Researcher: The target is a fungal Sm domain-containing protein, perhaps one domain of a longer chain. Its sequence: MSEFIGSRISLISKSDIRYVGTLVEINSEASTVSLDNVRSFGTEGRKGGKDEYPPSDVVYEQIVFRGSDVKDLRIEEPVKEKAQPAMPQDPAIIGVSL
The binder is an 86-residue minibinder. Its starting sequence: SMRIFAGKVDGQSLLVMLDEDEDPENSPARVIYRDSNGKPQRRYAYRKGKSLYIYVNGSYEYNEDEDGLYRIYLDDDDNIVIERVR

Structure prediction before any mutation:
Amino acid sequence: MSEFIGSRISLISKSDIRYVGTLVEINSEASTVSLDNVRSFGTEGRKGGKDEYPPSDVVYEQIVFRGSDVKDLRIEEPVKEKAQPAMPQDPAIIGVSL
Amino acid sequence: SMRIFAGKVDGQSLLVMLDEDEDPENSPARVIYRDSNGKPQRRYAYRKGKSLYIYVNGSYEYNEDEDGLYRIYLDDDDNIVIERVR
């Protein structure tokens, strides 16, 4: 299993929403996939232009997906890194989940 | 519905996505692994009876290289089993 941990995962749910995050666990007994630092890219036209969901800038620390709610899962190769807003230096911050 | 599980055979880790509700002829299982160069590969498994079969270490498409034929099936407790058959 360690060969997959840390991989960048692109996951499409039954709602046709694509999520991208870092794989931290596959629980075969429960049929779940856990991703860290997850961002939603919305439906990207998969609904034919009706009831589409836009991408979001929110980053979720962790999402656990049920396998039964997944339409597709792919391991992505690294792509051009998007510029991120600089995180301000703030002594009150003792941890950052990106 | 889709079942997602991981297994390891001959040192090769496999991630399997199996759609239990689809006709196997129309929606075979999908198997993801990293090849010897570390590149993600995605293959489809063939259904034969109650089993699914996949060639691993094939370089291009299904059945291009017969080395490493694997059988995927459910045991009596509904656990997914992966075994090498060739």
How does this starting design sit on the target?

Modeller: It lays its first four strands against the target. In strand 1, the backbones of Met2, Ile4 and Ala6 hydrogen-bond to target Ser68, Ser31 and Ser28, while Ile4's side chain packs on Val33, Gly67 and Val70. In strand 2, Leu15 covers target Phe4 and Ile26, Met17 meets Leu73, and Ser13 hydrogen-bonds to Glu3. In strands 3 and 4, Ile32 and Pro40 rest on Ile75, and Arg30 and Arg42 both form salt bridges with Asp72. Structures and binding verdicts alike are computed: each verdict comes from a predicted score for the interface, not from an experiment.

Researcher: After p.Met2Thr + p.Ile4Ser + p.Leu15Met + p.Tyr33Val, how well does this binder bind?

Modeller: Probably far less well than before, so the starting design remains the current lead. The model settles on no clear placement for this mutant, so there are no new contacts to read. In the lead, Ile4 and Leu15 fill greasy ground, and Tyr33 only grazes Phe4. A likely factor is p.Ile4Ser, which puts a small polar group where a nonpolar one packs, but the four changes can't be separated.

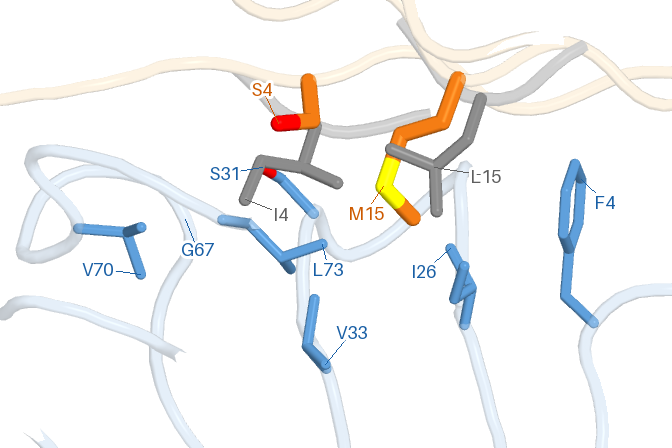
Close-up of p.Ile4Ser and p.Leu15Met laid onto the earlier design's pose, old side chains gray, new ones orange, and target residues Phe4, Ile26, Ser31, Val33, Gly67, Val70 and Leu73 blue. Each close-up shows one of several predicted models, with close polar atoms joined by dashes; some don't hold up in repeat predictions, and the text doesn't count them.

Researcher: Would you be able to tell me whether p.Ser13Arg + p.Ile32Phe + p.Lys39His + p.Arg42Ile damages the interface between this binder and the target?

Modeller: Yes, predicted binding suffers badly, and the starting design stays in front. Again no trustworthy pose emerges. Before the changes, Ser13 hydrogen-bonds to Glu3, Ile32 packs on Leu73 and Ile75, Arg42 pairs with Asp72, and Lys39 has only a glancing contact with Glu77. Isoleucine at 42 can't form a salt bridge, which plausibly costs binding, though the blame can't be divided among the four.

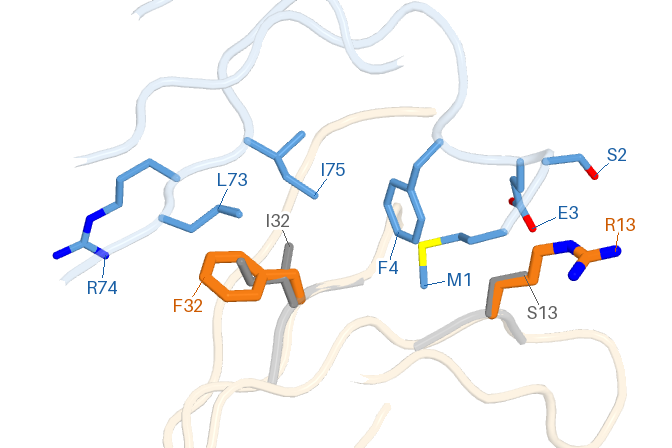
Close-up of p.Ser13Arg and p.Ile32Phe, with target residues Met1, Ser2, Glu3, Phe4, Leu73, Arg74 and Ile75.

Researcher: I wonder if you could help me understand the effect of p.Met2Leu + p.Phe5Tyr on how well the binder recognises the target.

Modeller: Recognition is predicted to improve, and this mutant becomes the current lead. Both residues are in strand 1. Met2 offers only backbone hydrogen bonding with Ser68; Leu2 keeps that, adds Gly67, and packs its side chain on Val70 and Lys71. Residue 5 packs on Ser28 either way. The extra nonpolar contact at Leu2 may explain the gain, but the two changes arrive together.

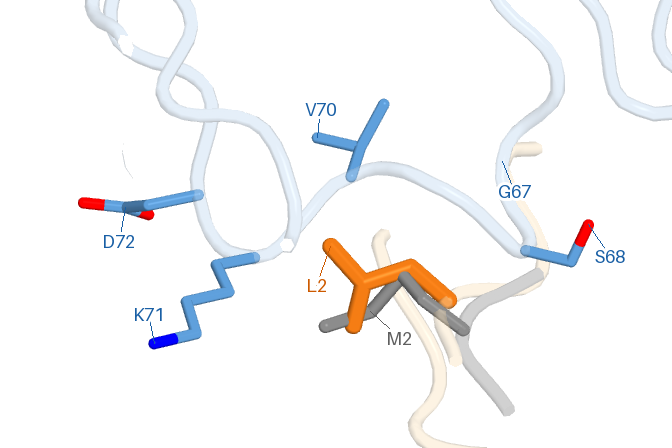
Close-up of p.Met2Leu, with target residues Gly67, Ser68, Val70, Lys71 and Asp72.

Researcher: On that lead, after p.Leu2Met + p.Tyr5Phe + p.Gly7Gln + p.Pro40Tyr, how well does this binder bind?

Modeller: Probably about as well as before, so the lead doesn't change. Met2 gives up the packing on Val70 and Lys71, and Phe5 still packs on Ser28. Gln7, like Gly7, has no steady contact. In strand 4, Pro40 packs on Ile75 and Glu77, whereas Tyr40 reaches Phe4, Ser7 and Ile75. Perhaps the aromatic ring at 40 makes up for what is lost at 2, but the contacts don't prove it.

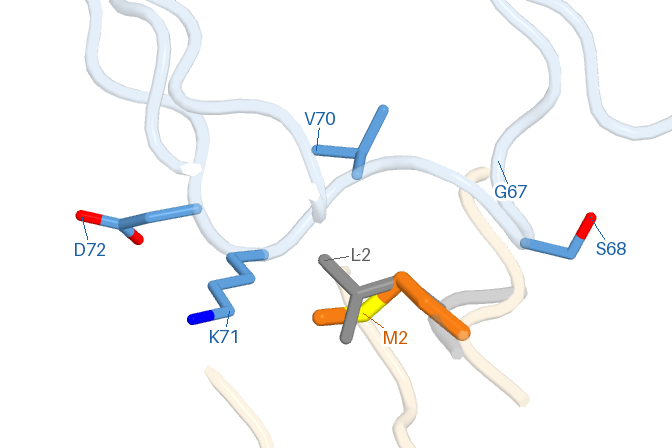
Close-up of p.Leu2Met, with target residues Gly67, Ser68, Val70, Lys71 and Asp72.

Researcher: Would you be able to tell me whether p.Arg3Leu + p.Arg42Lys damages the interface?

Modeller: Yes, binding is expected to suffer heavily, and the lead is kept. Arg3 makes only slight contact with Ser31, while Arg42 holds Asp72 in a salt bridge and lies near the like-charged Arg74. Lysine keeps the positive charge, so lost charge at 42 isn't an obvious cause. With no clear pose for the mutant, the contacts leave the drop unexplained.

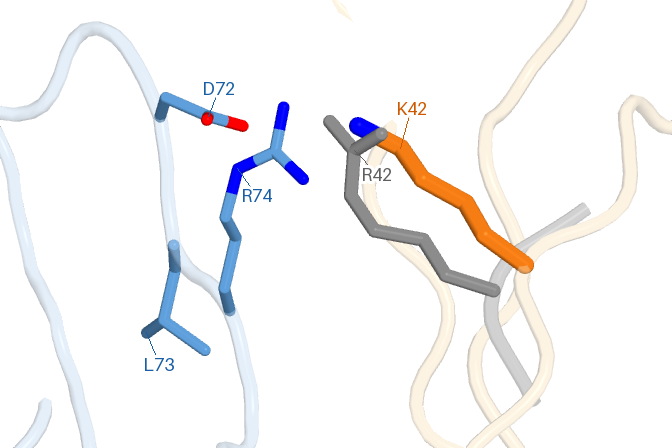
Close-up of p.Arg42Lys, with target residues Asp72, Leu73 and Arg74.

Researcher: I wonder if you could help me understand the effect of p.Ala6Asn + p.Pro40Phe on recognition.

Modeller: Recognition is predicted to improve, and this mutant takes over as the current lead. Ala6 packs on Ile26; Asn6 keeps that and the backbone hydrogen bond to Ser28, while adding a hydrogen bond to Ser2 and packing on Phe4. Phe40 trades Pro40's contact with Glu77 for one with Phe4, and stays on Ile75. Nearby, Arg34 gains a salt bridge with Glu3. A polar group facing Ser2 and a ring beside Phe4 both suit their surroundings, but neither change is tested alone.

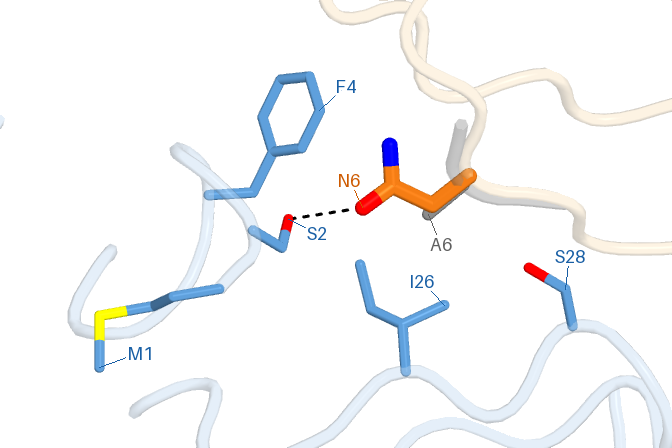
Close-up of p.Ala6Asn, with target residues Met1, Ser2, Phe4, Ile26 and Ser28.

Researcher: After p.Leu2Met + p.Tyr5Phe + p.Asn6Ala + p.Arg42Ser, how well does this new lead bind?

Modeller: Probably far less well, so the mutant is dropped. Ser42 touches nothing steadily, where Arg42 has a salt bridge with Asp72 and a hydrogen bond to the backbone of Leu73. Ala6 loses the Ser2 hydrogen bond and the Phe4 packing, and Met2 loses its side-chain packing. Phe5 still meets Ser28. The loss of charge at 42 is a strong suspect, since serine can't replace it, but it isn't isolated.

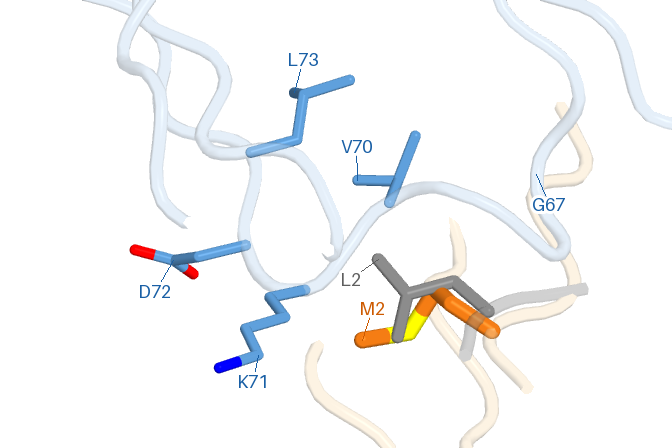
Close-up of p.Leu2Met, with target residues Gly67, Val70, Lys71, Asp72 and Leu73.

Researcher: Would you be able to tell me whether p.Lys8Gly + p.Leu15Ala + p.Tyr33Ser + p.Arg34Glu damages the interface?

Modeller: Yes, by prediction binding suffers severely, and the lead stands. The mutant has no dependable pose. In the lead, Leu15 packs on Phe4, Arg34 pairs with Glu3, Tyr33 brushes Phe4, and Lys8 has no steady contact. Putting glutamate at 34 sets negative against negative at Glu3, a likely contributor, alongside the smaller side chain at 15.

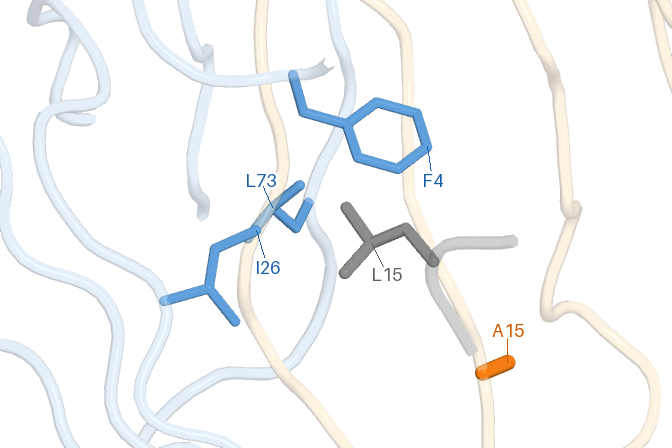
Close-up of p.Leu15Ala laid onto the earlier design's pose, with target residues Phe4, Ile26 and Leu73.

Researcher: I wonder if you could help me understand the effect of p.Arg3Met + p.Tyr5His + p.Ile32Leu + p.Phe40Glu on recognition.

Modeller: Recognition is predicted to suffer greatly, so the lead is unchanged. Phe40 packs on Phe4 and Ile75, and Ile32 on Phe4, Arg74 and Ile75; Tyr5 rests on Ser28, and Arg3 has little contact. No settled pose shows what replaces them. A charged glutamate at 40 fits poorly beside Phe4 and Ile75, which may be part of the problem.

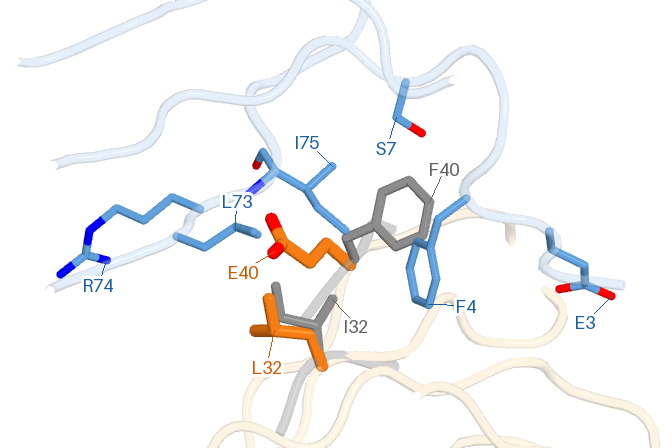
Close-up of p.Phe40Glu and p.Ile32Leu, with target residues Glu3, Phe4, Ser7, Leu73, Arg74 and Ile75.

Researcher: After p.Leu2Gln + p.Tyr5Leu, how well does this binder bind?

Modeller: Probably far less well than before; the lead holds its place. Leu2 packs on Val70, Lys71 and Asp72 as well as pairing through its backbone, and Tyr5 packs on Ser28. The mutant's own contacts can't be read with confidence. Glutamine is polar where leucine meets Val70, a plausible cost, but the loss of the tyrosine ring could matter too.

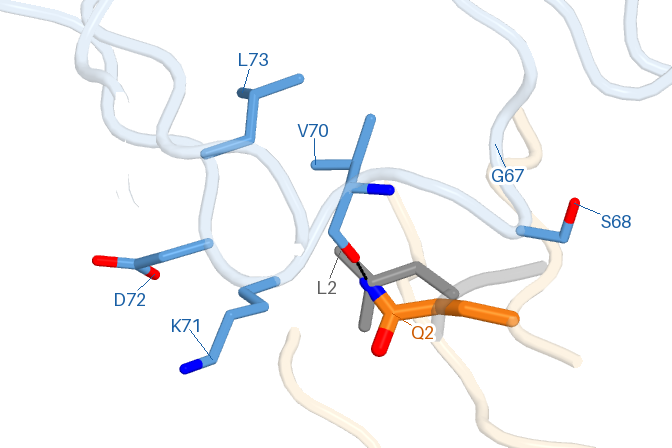
Close-up of p.Leu2Gln, with target residues Gly67, Ser68, Val70, Lys71, Asp72 and Leu73.

Researcher: Would you be able to tell me whether p.Ser13Asp + p.Pro28Ser + p.Lys39Arg + p.Leu52Phe damages the interface?

Modeller: No, it likely benefits binding, and this mutant becomes the current lead. Ser13 packs on Glu3 and Phe4; Asp13 does the same and adds a side-chain hydrogen bond to the backbone of Glu3. Residues 28, 39 and 52 have no steady target contact before or after. That new bond is the clearest candidate for the gain, though the other three may help indirectly.

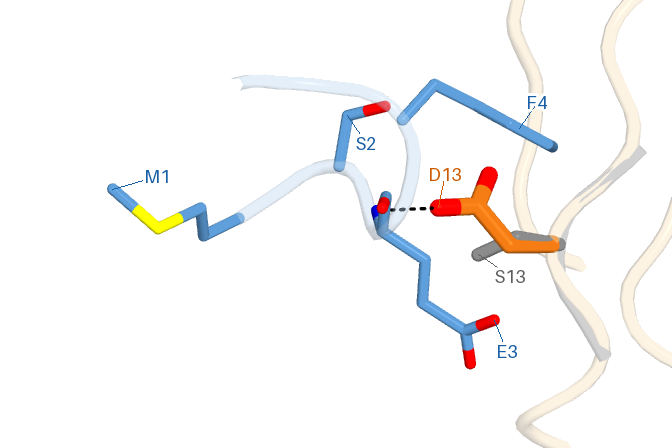
Close-up of p.Ser13Asp, with target residues Met1, Ser2, Glu3 and Phe4.

Researcher: I wonder if you could help me understand the effect of p.Leu2Met + p.Asn6Ala + p.Phe40Trp + p.Arg42Ser on recognition by this lead.

Modeller: Recognition is predicted to suffer greatly, and the lead survives. Trp40 actually gains contacts, packing on Glu3 and Glu77 besides Phe4 and Ile75. But Ser42 loses the Asp72 salt bridge and the bond to Leu73's backbone, Ala6 loses the Ser2 hydrogen bond, and Met2 no longer packs on Val70. A larger ring at 40 apparently doesn't offset the rest, with the missing charge at 42 again a suspect.

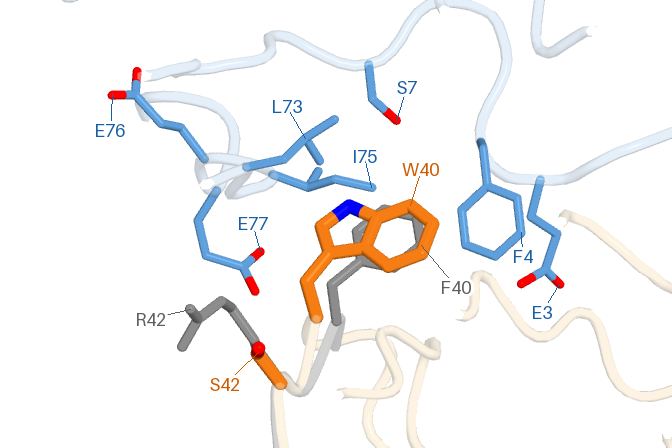
Close-up of p.Phe40Trp and p.Arg42Ser, with target residues Glu3, Phe4, Ser7, Leu73, Ile75, Glu76 and Glu77.

Researcher: After p.Ile32Trp + p.Arg34Gln, how well does this binder bind?

Modeller: Probably far less well, so nothing is carried forward. Ile32 packs on Phe4, Leu73 and Ile75, and Arg34 forms a salt bridge with Glu3. The mutant yields no reliable pose. Glutamine has no charge to pair with Glu3, and tryptophan is much bulkier than isoleucine; either could be responsible.

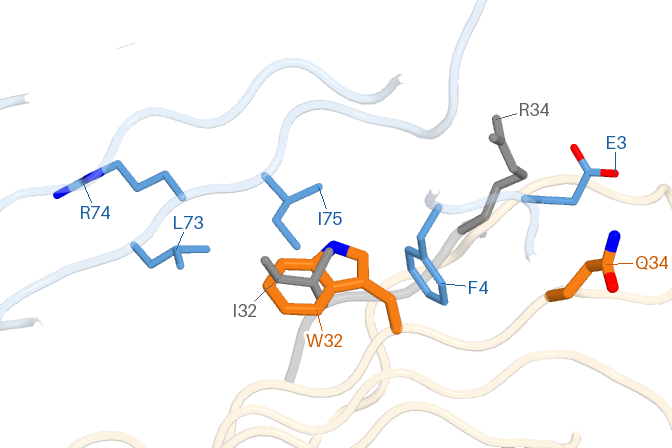
Close-up of p.Ile32Trp and p.Arg34Gln, with target residues Glu3, Phe4, Leu73, Arg74 and Ile75.

Researcher: Would you be able to tell me whether p.Arg3His + p.Arg30Tyr damages the interface?

Modeller: Yes, binding likely suffers, and by a wide margin; the lead stays. Arg30 has a salt bridge with Asp72 and a hydrogen bond to the backbone of Lys71, while Tyr30 merely skims Asp72 and Leu73. His3 keeps the same faint contact with Ser31 as Arg3. The lost positive charge at 30 is therefore the likelier cause.

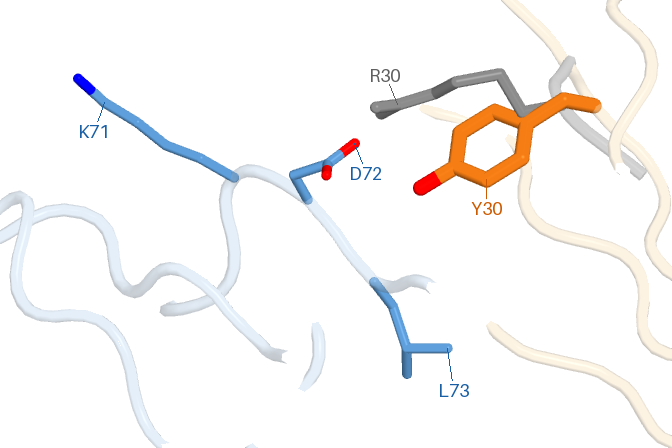
Close-up of p.Arg30Tyr, with target residues Lys71, Asp72 and Leu73.

Researcher: I wonder if you could help me understand the effect of p.Tyr33His + p.Arg42Lys on recognition.

Modeller: Recognition looks essentially the same in the predictions, so the lead is retained. Lys42 keeps both the salt bridge with Asp72 and the hydrogen bond to Leu73's backbone, though it drops the packing on Arg74. His33 loses only Tyr33's fleeting touch on Phe4. Keeping a positive charge at 42 probably preserves what matters there.

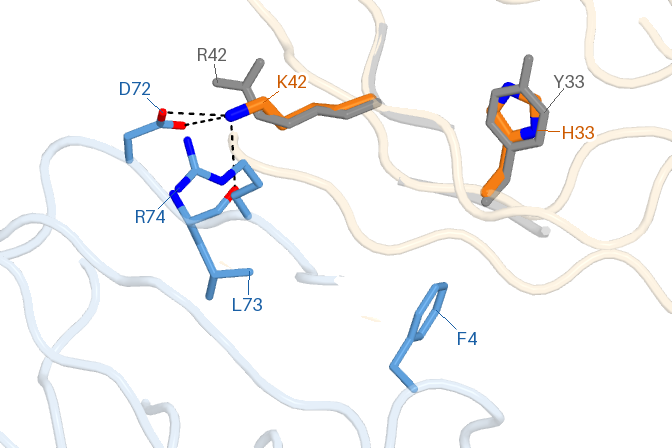
Close-up of p.Arg42Lys and p.Tyr33His, with target residues Phe4, Asp72, Leu73 and Arg74.

Researcher: After p.Arg3Ala + p.Leu14Gln + p.Tyr33Ala + p.Arg34Gln, how well does this binder bind?

Modeller: Probably far less well than before, and the lead stays put. Arg3, Leu14 and Tyr33 each have only marginal contact, whereas Arg34 packs on Glu3 and forms a salt bridge with it. No firm pose is available for the mutant. Losing the charge at 34 is a reasonable suspect, but the other three can't be cleared.

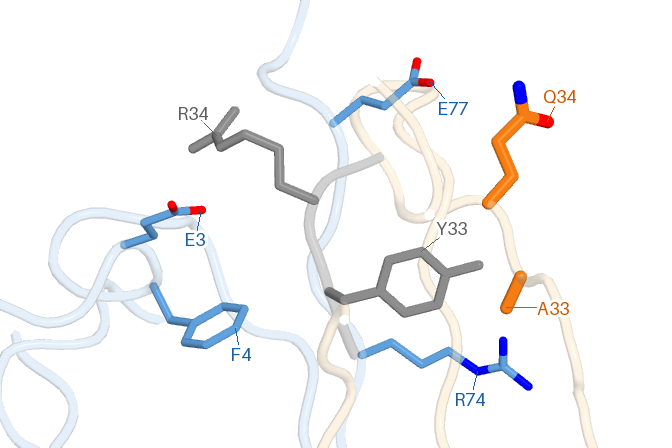
Close-up of p.Arg34Gln and p.Tyr33Ala laid onto the earlier design's pose, with target residues Glu3, Phe4, Arg74 and Glu77.

Researcher: Would you be able to tell me whether p.Arg3Trp + p.Ile4Val + p.Leu15Met + p.Arg42Ile damages the interface?

Modeller: Yes, predicted binding suffers badly, and the lead is kept. Ile4 packs on Val33 and Gly67, Leu15 on Phe4 and Ile26, and Arg42 pairs with Asp72; Arg3 contributes little. The mutant has no clear pose. Valine and methionine are still nonpolar, so the uncharged isoleucine at 42 looks the more drastic swap, though that remains an inference.

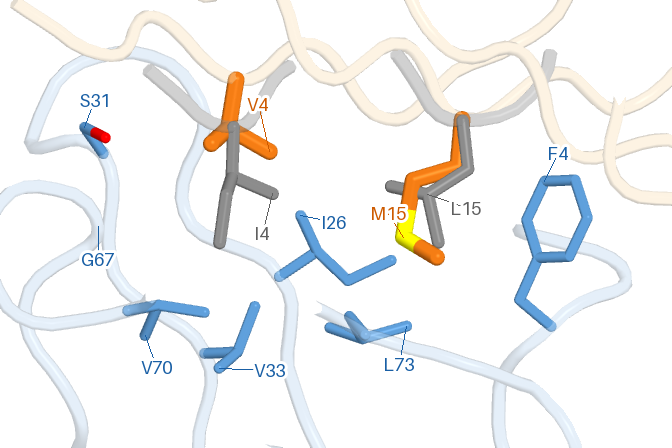
Close-up of p.Ile4Val and p.Leu15Met laid onto the earlier design's pose, with target residues Phe4, Ile26, Ser31, Val33, Gly67, Val70 and Leu73.

Researcher: Which design finishes as the best, and what does it carry?

Modeller: The mutant that brought in Asp13. It combines p.Met2Leu + p.Phe5Tyr + p.Ala6Asn + p.Ser13Asp + p.Pro28Ser + p.Lys39Arg + p.Pro40Phe + p.Leu52Phe, and is predicted to bind far better than the start. Its sequence: SLRIYNGKVDGQDLLVMLDEDEDPENSSARVIYRDSNGRFQRRYAYRKGKSFYIYVNGSYEYNEDEDGLYRIYLDDDDNIVIERVR

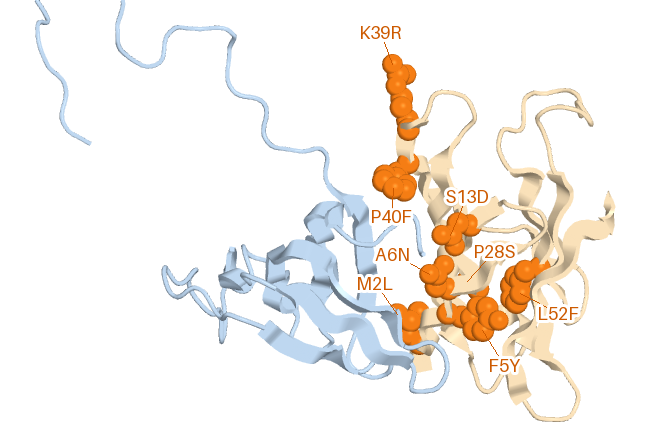
The whole final complex, with the target pale blue, the binder pale orange, and the side chains that differ from the start shown as orange spheres.

Researcher: So what does this target want from a binder?

Modeller: The predictions favor positive charge at 30 and 42, facing target Asp72. At 42, lysine holds up in one pairing and fails in another, while serine and isoleucine appear only in losing mutants. Arginine at 34 suits Glu3; glutamine and glutamate there always coincide with losses.

They also favor nonpolar side chains at 4, 15 and 32, against Val33, Phe4, Ile26, Leu73 and Ile75. Every substitution tried at those three sits in a losing group, even the conservative ones. At 40, an aromatic residue fits beside Phe4 and Ile75: phenylalanine is in a winning pair, tyrosine holds level, and glutamate is best avoided. Tryptophan's value is unclear.

Leucine at 2 looks helpful but not essential, since methionine once holds level; glutamine looks risky. Tyrosine or phenylalanine serves at 5. Small polar or acidic groups seem to suit the edge near Ser2 and Glu3, with asparagine at 6 and aspartate at 13. Most of these changes travel in company, so each lesson is a lead to test singly, not a settled rule.